Engineer: The target is a CdiI immunity protein domain-containing protein from Caproicibacter: MRTLSEKAYLSMFYVIDAYYSVHPTDSVGSLLSDLSPFIFKDSISADPAAYDDFCDCFAKTAKGREVDDVDVGYQAAKSFLQFYNDEFGFELENLIRDFSYEDYKKAYHSLK

The starting nanobody, numbered sequentially along its chain, is: QVQLVESGGGLVQAGASLRLSCAASGSGLDGKYAQLGWYRQAPGKQRELVAAILVLSDVTNYADSVKGRFTISRDRAKNMVYLQMNSLKPEDTAVYYCNFIDFRSDDAEESWGQGTQVTVSS

Backbone model:
């Protein structure tokens, strides 16, 4: 069963994957490799730290509540990308600027 | 439904190369929310990832044990997925499975082939 944080995470992943297919940079490619879902049996992200970091962003954005709200998911995704841009040296400025709310919403509502 | 049929397995000597093929068919293969991959299972062990490729972006992932030796690739027009295996070792001996994962479903629906045996002798 998919949790709200998993749904929000996968929606973010889809938008990044689509972005990369048109704008392939090494930084976004490396990020996608770490984010790739279902690579390992018991973790949603290929690098387990990535999903943990996303869940921290999601919890802060949702103020610790479980909310099925696409806007909360979208803001959590932007916070996650900003965090990775600032703290881990990923060059994500263009991705963050172009991180489409409409595409996120489409992905979010296509899941489930 | 997606159907997957592996081929190209066999018996080879250590150090040899082998290329596996997976013919994919059915509805959903052009889905943008999916991945294709190769897993393997040796006797008495659990099935493990070998390599995966995202359908939309072609971003790849590899198990550490095969990095630098194995390459996943695909032919989109023919719906084929390949695994080039170089510098084969006896520990690569396993049944190799092609798989397809659709992320859209609530529990990420998976399709698996029936597998092809690779045996690497010393």
């Amino acid at each position: 069963m998919r949790t709200l944080s998993e749904k929000a995470y996968l929606s973010m992943f889809y938008v990044i994957d689509a972005y990369y297919s048109v704008h392939p940079t090494d930084s976004v490619g490396s990020l996608l490799s770490d984010l790739s879902p279902f690579i390992f049996k018991d973790s949603i992200s290929a690098d387990p730290a990535a999903y943990d970091d996303f869940c921290d962003c999601f919890a802060k954005t949702a103020k610790g509540r479980e909310v099925d709200d696409v806007d909360v998911g979208y803001q959590a995704a932007k916070s996650f990308l900003q965090f990775y841009n600032d703290e881990f040296g990923f060059e994500l400025e263009n991705l963050i600027r172009d991180f489409s709310y409409e595409d996120y919403k489409k992905a979010y509502h296509s899941l489930k | 439904q997606v159907q997957l049929v592996e081929s190209g397995g066999g018996l080879v000597q250590a150090g040899a190369s082998l290329r596996l093929s997976c013919a994919a068919s059915g509805s959903g293969l052009d889905g943008k929310y999916a991945q294709l991959g190769w897993y393997r299972q040796a006797p008495g062990k659990q099935r493990e990832l070998v390599a995966a490729i995202l359908v939309l972006s072609d971003v790849t992932n590899y198990a550490d044990s095969v990095k630098g030796r194995f390459t996943i690739s695909r032919d989109r027009a023919k719906n084929m997925v390949y695994l080039q295996m170089n510098s084969l070792k006896p520990e690569d001996t396993a049944v190799y499975y092609c798989n397809f994962i659709d992320f859209r479903s609530d529990d990420a629906e998976e399709s698996w082939g029936q597998g092809t045996q690779v045996t690497v002798s010393s």

Analyst: All structures and outcomes here are computed predictions, not assay measurements.

Engineer: What do Leu54→Val and Leu56→Ala do in the nanobody's CDR2?

Analyst: Together they are predicted to be neutral. Val54 still rests against target Phe13, but Ala56 only grazes Asp17 and Ser21, where leucine lay across both and Ala18. Other contacts come and go, perhaps balancing out. The starting design stays as the template.

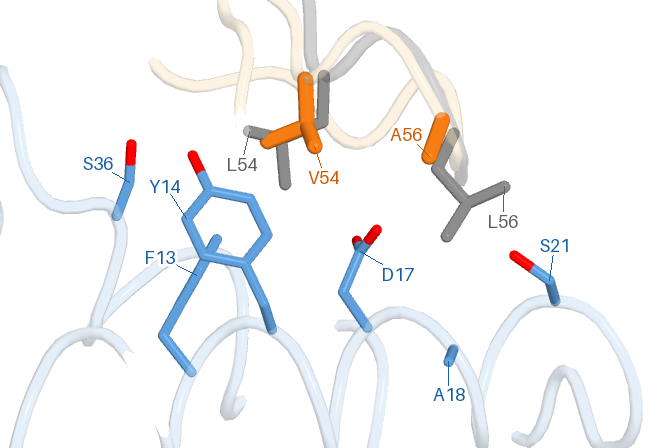
Leu54→Val and Leu56→Ala near target Phe13, Asp17 and Ser21, with old side chains gray, new ones orange and target residues blue. In every panel, a dashed line is a polar contact in that particular model; some don't hold up in repeat predictions, and the text doesn't count them.

Engineer: What about Ile101→Leu in CDR3?

Analyst: The modelled interface improves. Both side chains contact target Phe38, but leucine branches farther from the backbone and may fit the ring better. Binder Thr60 also gains a backbone hydrogen bond to target Ser33, and binder Asp106 meets target Arg2. This candidate becomes the template.

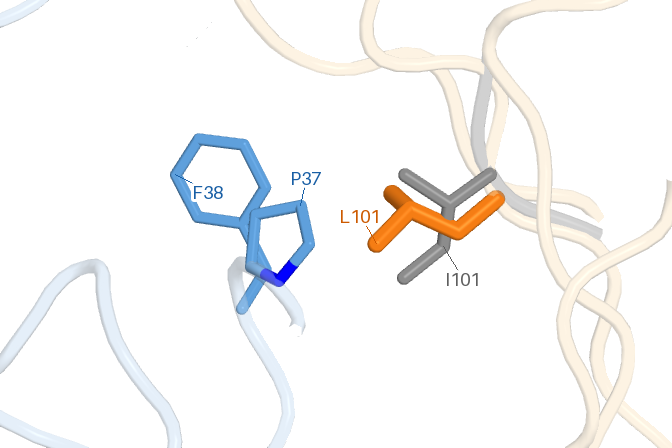
Ile101→Leu with target Pro37 and Phe38.

Engineer: And Asp106→Leu, in the same loop?

Analyst: That is a predicted loss. Aspartate lies against target Met1 and Arg2, whereas leucine contacts Lys112 instead, and binder Arg104 loses its backbone hydrogen bond to Arg2. A small acidic residue probably suits these positively charged surroundings better.

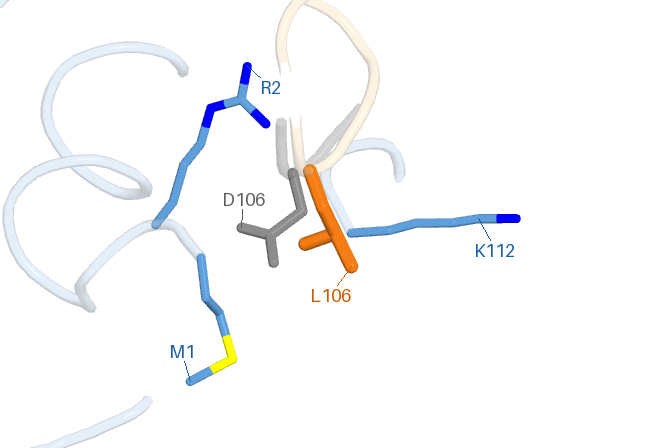
Asp106→Leu with target Met1, Arg2 and Lys112.

Engineer: How does Leu54→Ser fare?

Analyst: The modelled interface deteriorates sharply. Serine trades the contact with target Phe13 for a hydrogen bond to Asp17, and the nanobody shifts its pose. Since the candidate with valine held up, the ring seems to need a nonpolar partner here.

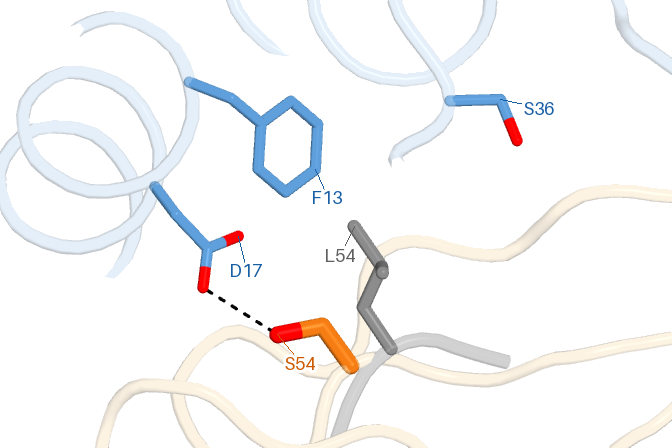
Leu54→Ser with target Phe13, Asp17 and Ser36.

Engineer: Suppose CDR3 takes Arg104→Ser and Ser105→Gly together.

Analyst: The pair is predicted to be deleterious. Arg104's backbone hydrogen-bonds to target Arg2 and Lys112, while Ser104 only brushes that region. Gly105 keeps its backbone bond to Arg2 but may loosen the loop. This candidate cannot separate the two effects.

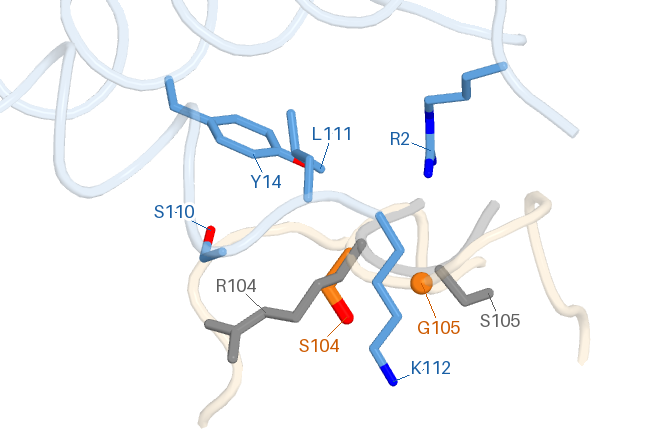
Arg104→Ser and Ser105→Gly with target Arg2, Ser110, Leu111 and Lys112.

Engineer: What of Thr60→Ile in CDR2 with Leu101→Thr in CDR3?

Analyst: That candidate is inferior by the score. Position 60 loses its backbone hydrogen bond to target Ser33, and the smaller, more polar Thr101 no longer holds target Phe38. Either could account for the drop.

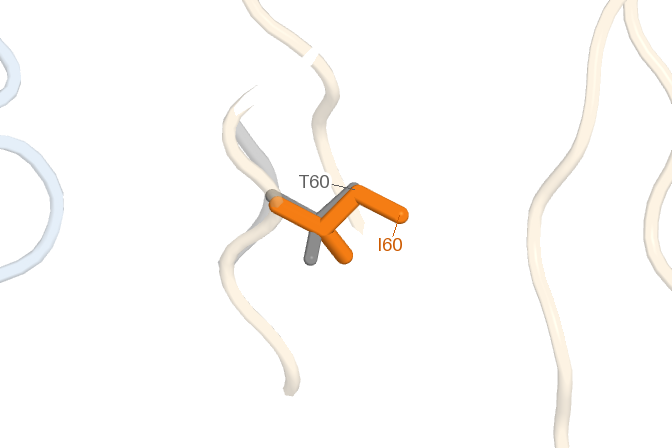
Thr60→Ile, with no target residue close enough to be drawn.

Engineer: What happens with Phe103→Val in CDR3?

Analyst: It brings a large predicted loss. Phenylalanine reaches target Leu10, Phe13, Pro37 and Phe38. Valine keeps the backbone hydrogen bond to Arg2, but of that nonpolar cluster it touches only Phe38. It is probably too short to fill the space.

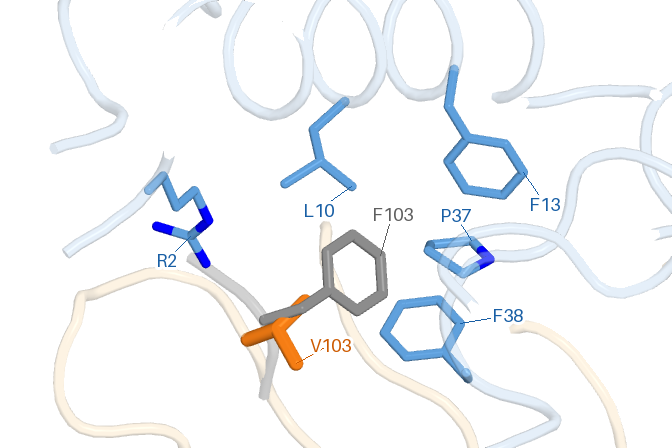
Phe103→Val with target Arg2, Leu10, Phe13, Pro37 and Phe38.

Engineer: And Asn61→Leu in CDR2 with Asp107→Gly in CDR3?

Analyst: They are predicted to be very harmful, and the nanobody can no longer be placed reliably. In the template, Asn61 hydrogen-bonds to target Ser33 and Ser36, which leucine's side chain cannot do. Binder Asp107 has no lasting target contact, so I suspect position 61, though the mutations aren't separated.

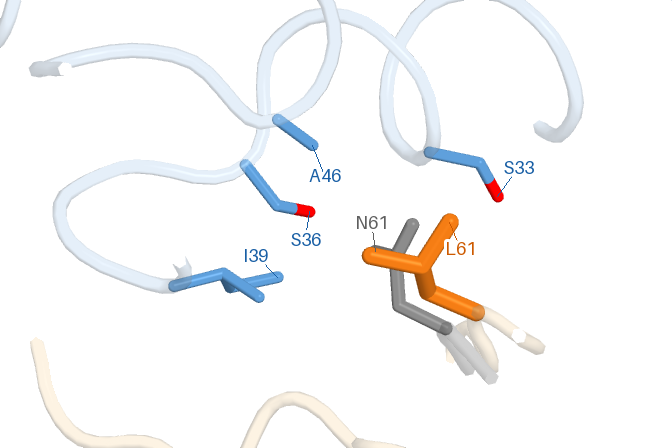
Asn61→Leu with target Ser33, Ser36, Ile39 and Ala46.

Engineer: How about Asn61→Tyr with Ser105→Gly?

Analyst: This candidate is far inferior by the score. Its pose is too uncertain for contacts to be read. A bulky ring may not fit where asparagine meets the target's serines, and the glycine could contribute too.

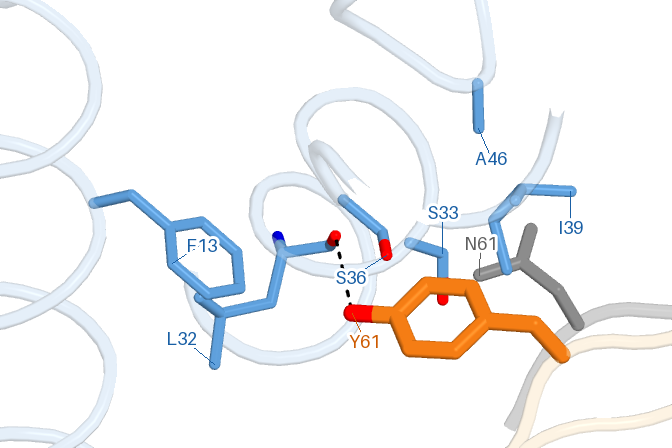
Asn61→Tyr with target Ser33, Ser36, Ile39 and neighbouring residues.

Engineer: What does Arg104→Gly do alone?

Analyst: The modelled interface deteriorates. The backbone hydrogen bonds to target Arg2 and Lys112 give way to glancing contacts, and binder Asp106 comes off Arg2. Glycine has the backbone groups for those bonds, so its flexibility is a plausible cause.

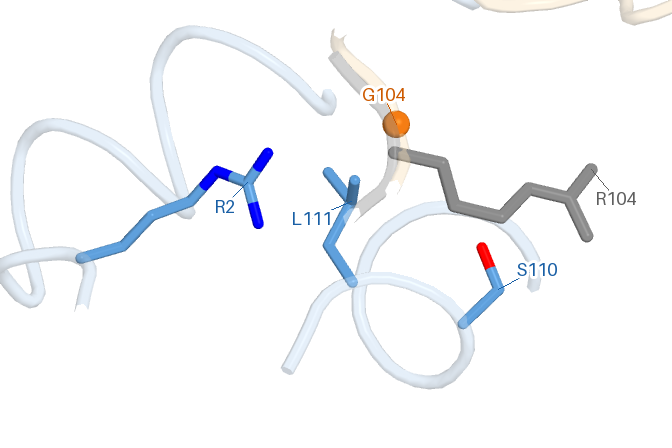
Arg104→Gly with target Arg2, Ser110 and Leu111.

Engineer: What about Gln35→Ile in CDR1?

Analyst: It is predicted to be beneficial. Glutamine only skims target Pro37, Phe38 and Ile39, while isoleucine settles against Pro37 and Ile39. A hydrocarbon side chain likely matches this nonpolar loop better than an amide. The template now carries Ile35 alongside Leu101.

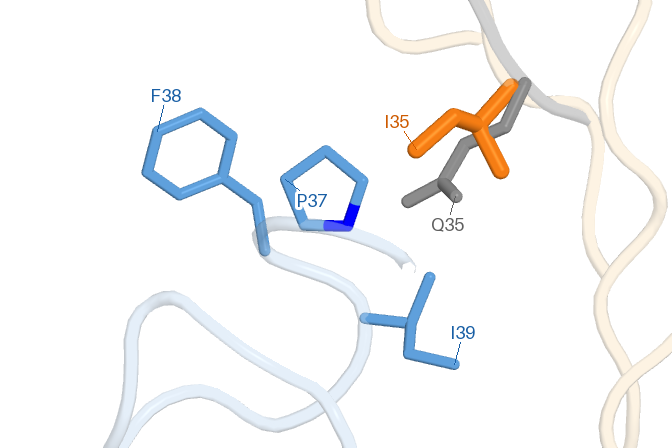
Gln35→Ile with target Pro37, Phe38 and Ile39.

Engineer: And Arg104→Ser with Glu110→Gln, both in CDR3?

Analyst: Together they give a predicted gain, and both enter the template. Ser104 loses the backbone bond to target Arg2 but keeps the one with Lys112, unlike in the earlier serine candidate. Gln110 gives up a salt bridge to target Lys41, while binder Leu56 gains a backbone hydrogen bond to target Ser21. These contacts don't clearly explain the gain, and neither mutation can be credited alone.

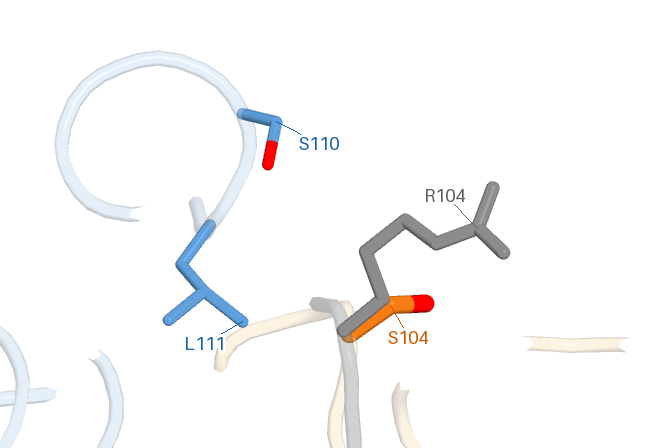
Arg104→Ser with target Ser110 and Leu111.

Engineer: How does Ile35→Val compare?

Analyst: It is inferior by the score. With one carbon fewer, valine hardly reaches target Pro37 and Ile39. Position 35 apparently needs length as well as nonpolar character.

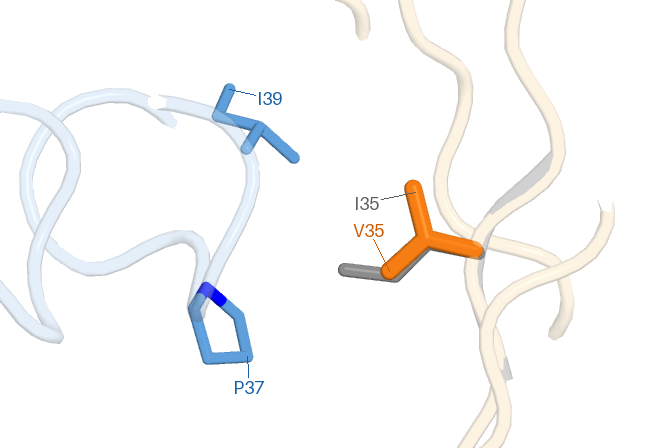
Ile35→Val with target Pro37 and Ile39.

Engineer: What comes of Asp106→Trp?

Analyst: It is predicted to be harmful. Tryptophan contacts target Arg2 and Lys112 and hydrogen-bonds to the Lys112 backbone, but loses Met1. Binder Leu56 also loses its bond to target Ser21. As with leucine, added bulk seems a poor exchange for the small acidic group.

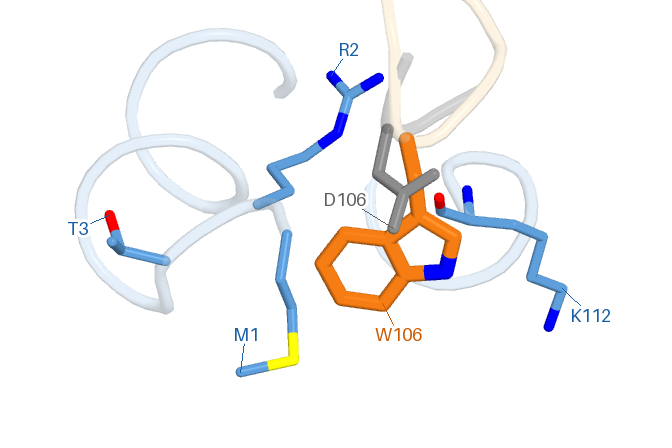
Asp106→Trp with target Met1, Arg2, Thr3 and Lys112.

Engineer: And Tyr33→Glu in CDR1 with Ser105→Gly?

Analyst: The modelled interface deteriorates greatly. Tyrosine lies against target Tyr14 and Leu111 and hydrogen-bonds to Ser110. Glutamate keeps only Tyr14 and brings a negative charge close to target Asp17, so repulsion is plausible. Gly105 retains its bond to target Arg2, but binder Ser104 loses its bond with Lys112, and the glycine may share responsibility.

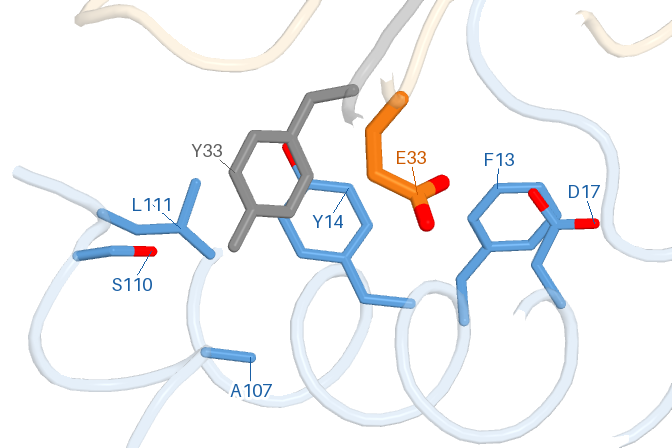
Tyr33→Glu with target Tyr14, Asp17, Ser110, Leu111 and neighbouring residues.

Engineer: What does Asn61→Tyr do by itself?

Analyst: It is predicted to be strongly deleterious. Tyrosine rests on target Ile39 and Phe40 but loses the hydrogen bonds to Ser33 and Ser36. Binder Ile35 and Ala52 come off Ile39, and Leu49 off Phe40, suggesting that the ring crowds them out. This mutation needs no accompanying glycine to cause a large drop.

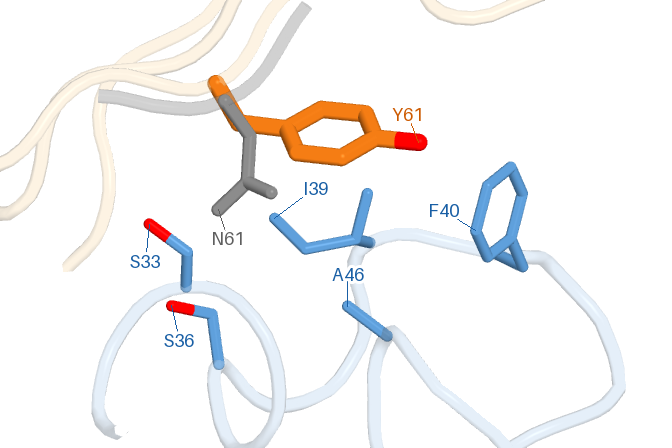
Asn61→Tyr with target Ser33, Ser36, Ile39, Phe40 and Ala46.

Engineer: And Ala108→Gln in CDR3?

Analyst: That is predicted to be harmless, with no clear gain. Both residues contact target Phe38, so there appears to be room for a longer side chain but little use for it. The template keeps alanine.

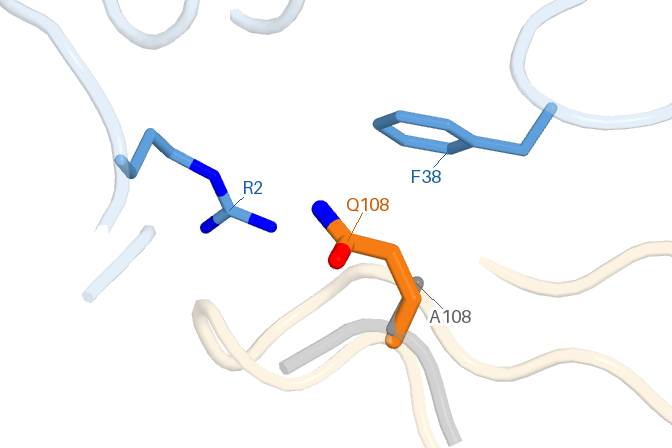
Ala108→Gln with target Arg2 and Phe38.

Engineer: Which design comes out best overall?

Analyst: The template carrying Gln35→Ile, Ile101→Leu, Arg104→Ser and Glu110→Gln. It is far superior to the start by the score, and its interface is predicted with confidence. Its sequence is: QVQLVESGGGLVQAGASLRLSCAASGSGLDGKYAILGWYRQAPGKQRELVAAILVLSDVTNYADSVKGRFTISRDRAKNMVYLQMNSLKPEDTAVYYCNFLDFSSDDAEQSWGQGTQVTVSS

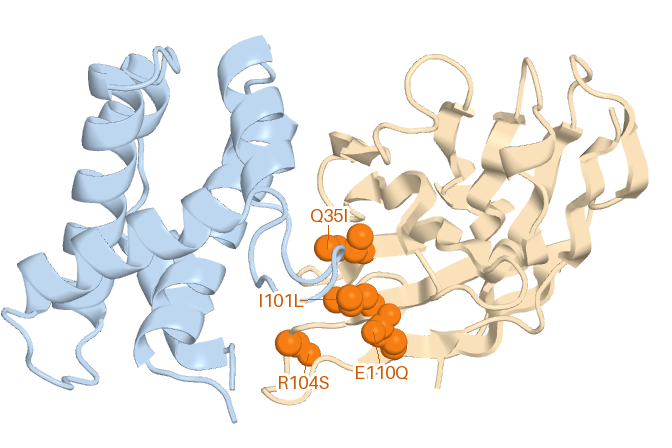
The final complex, with the target pale blue, the binder pale orange and side chains that differ from the start as orange spheres.

Engineer: So what does this target want from a binder?

Analyst: The predictions favor nonpolar side chains that reach its nonpolar surface: a large ring at binder position 103 for target Leu10, Phe13, Pro37 and Phe38, leucine at 101 for Phe38, isoleucine at 35 for Pro37 and Ile39, and a hydrophobic residue at 54 for Phe13.

Around that core they favor specific polar partners. Binder Asn61 bonds to target Ser33 and Ser36, binder Tyr33 to target Ser110, and the CDR3 backbone to target Arg2 and Lys112, with aspartate preferred at binder position 106. Position 108 looks more tolerant.

They argue against shortening binder residues 35 or 103, serine at 54, glycine at 104, and bulky hydrophobic residues at 61 or 106. Glycine at 105 and an acid at 33, near target Asp17, also look risky, though each appears only alongside another mutation.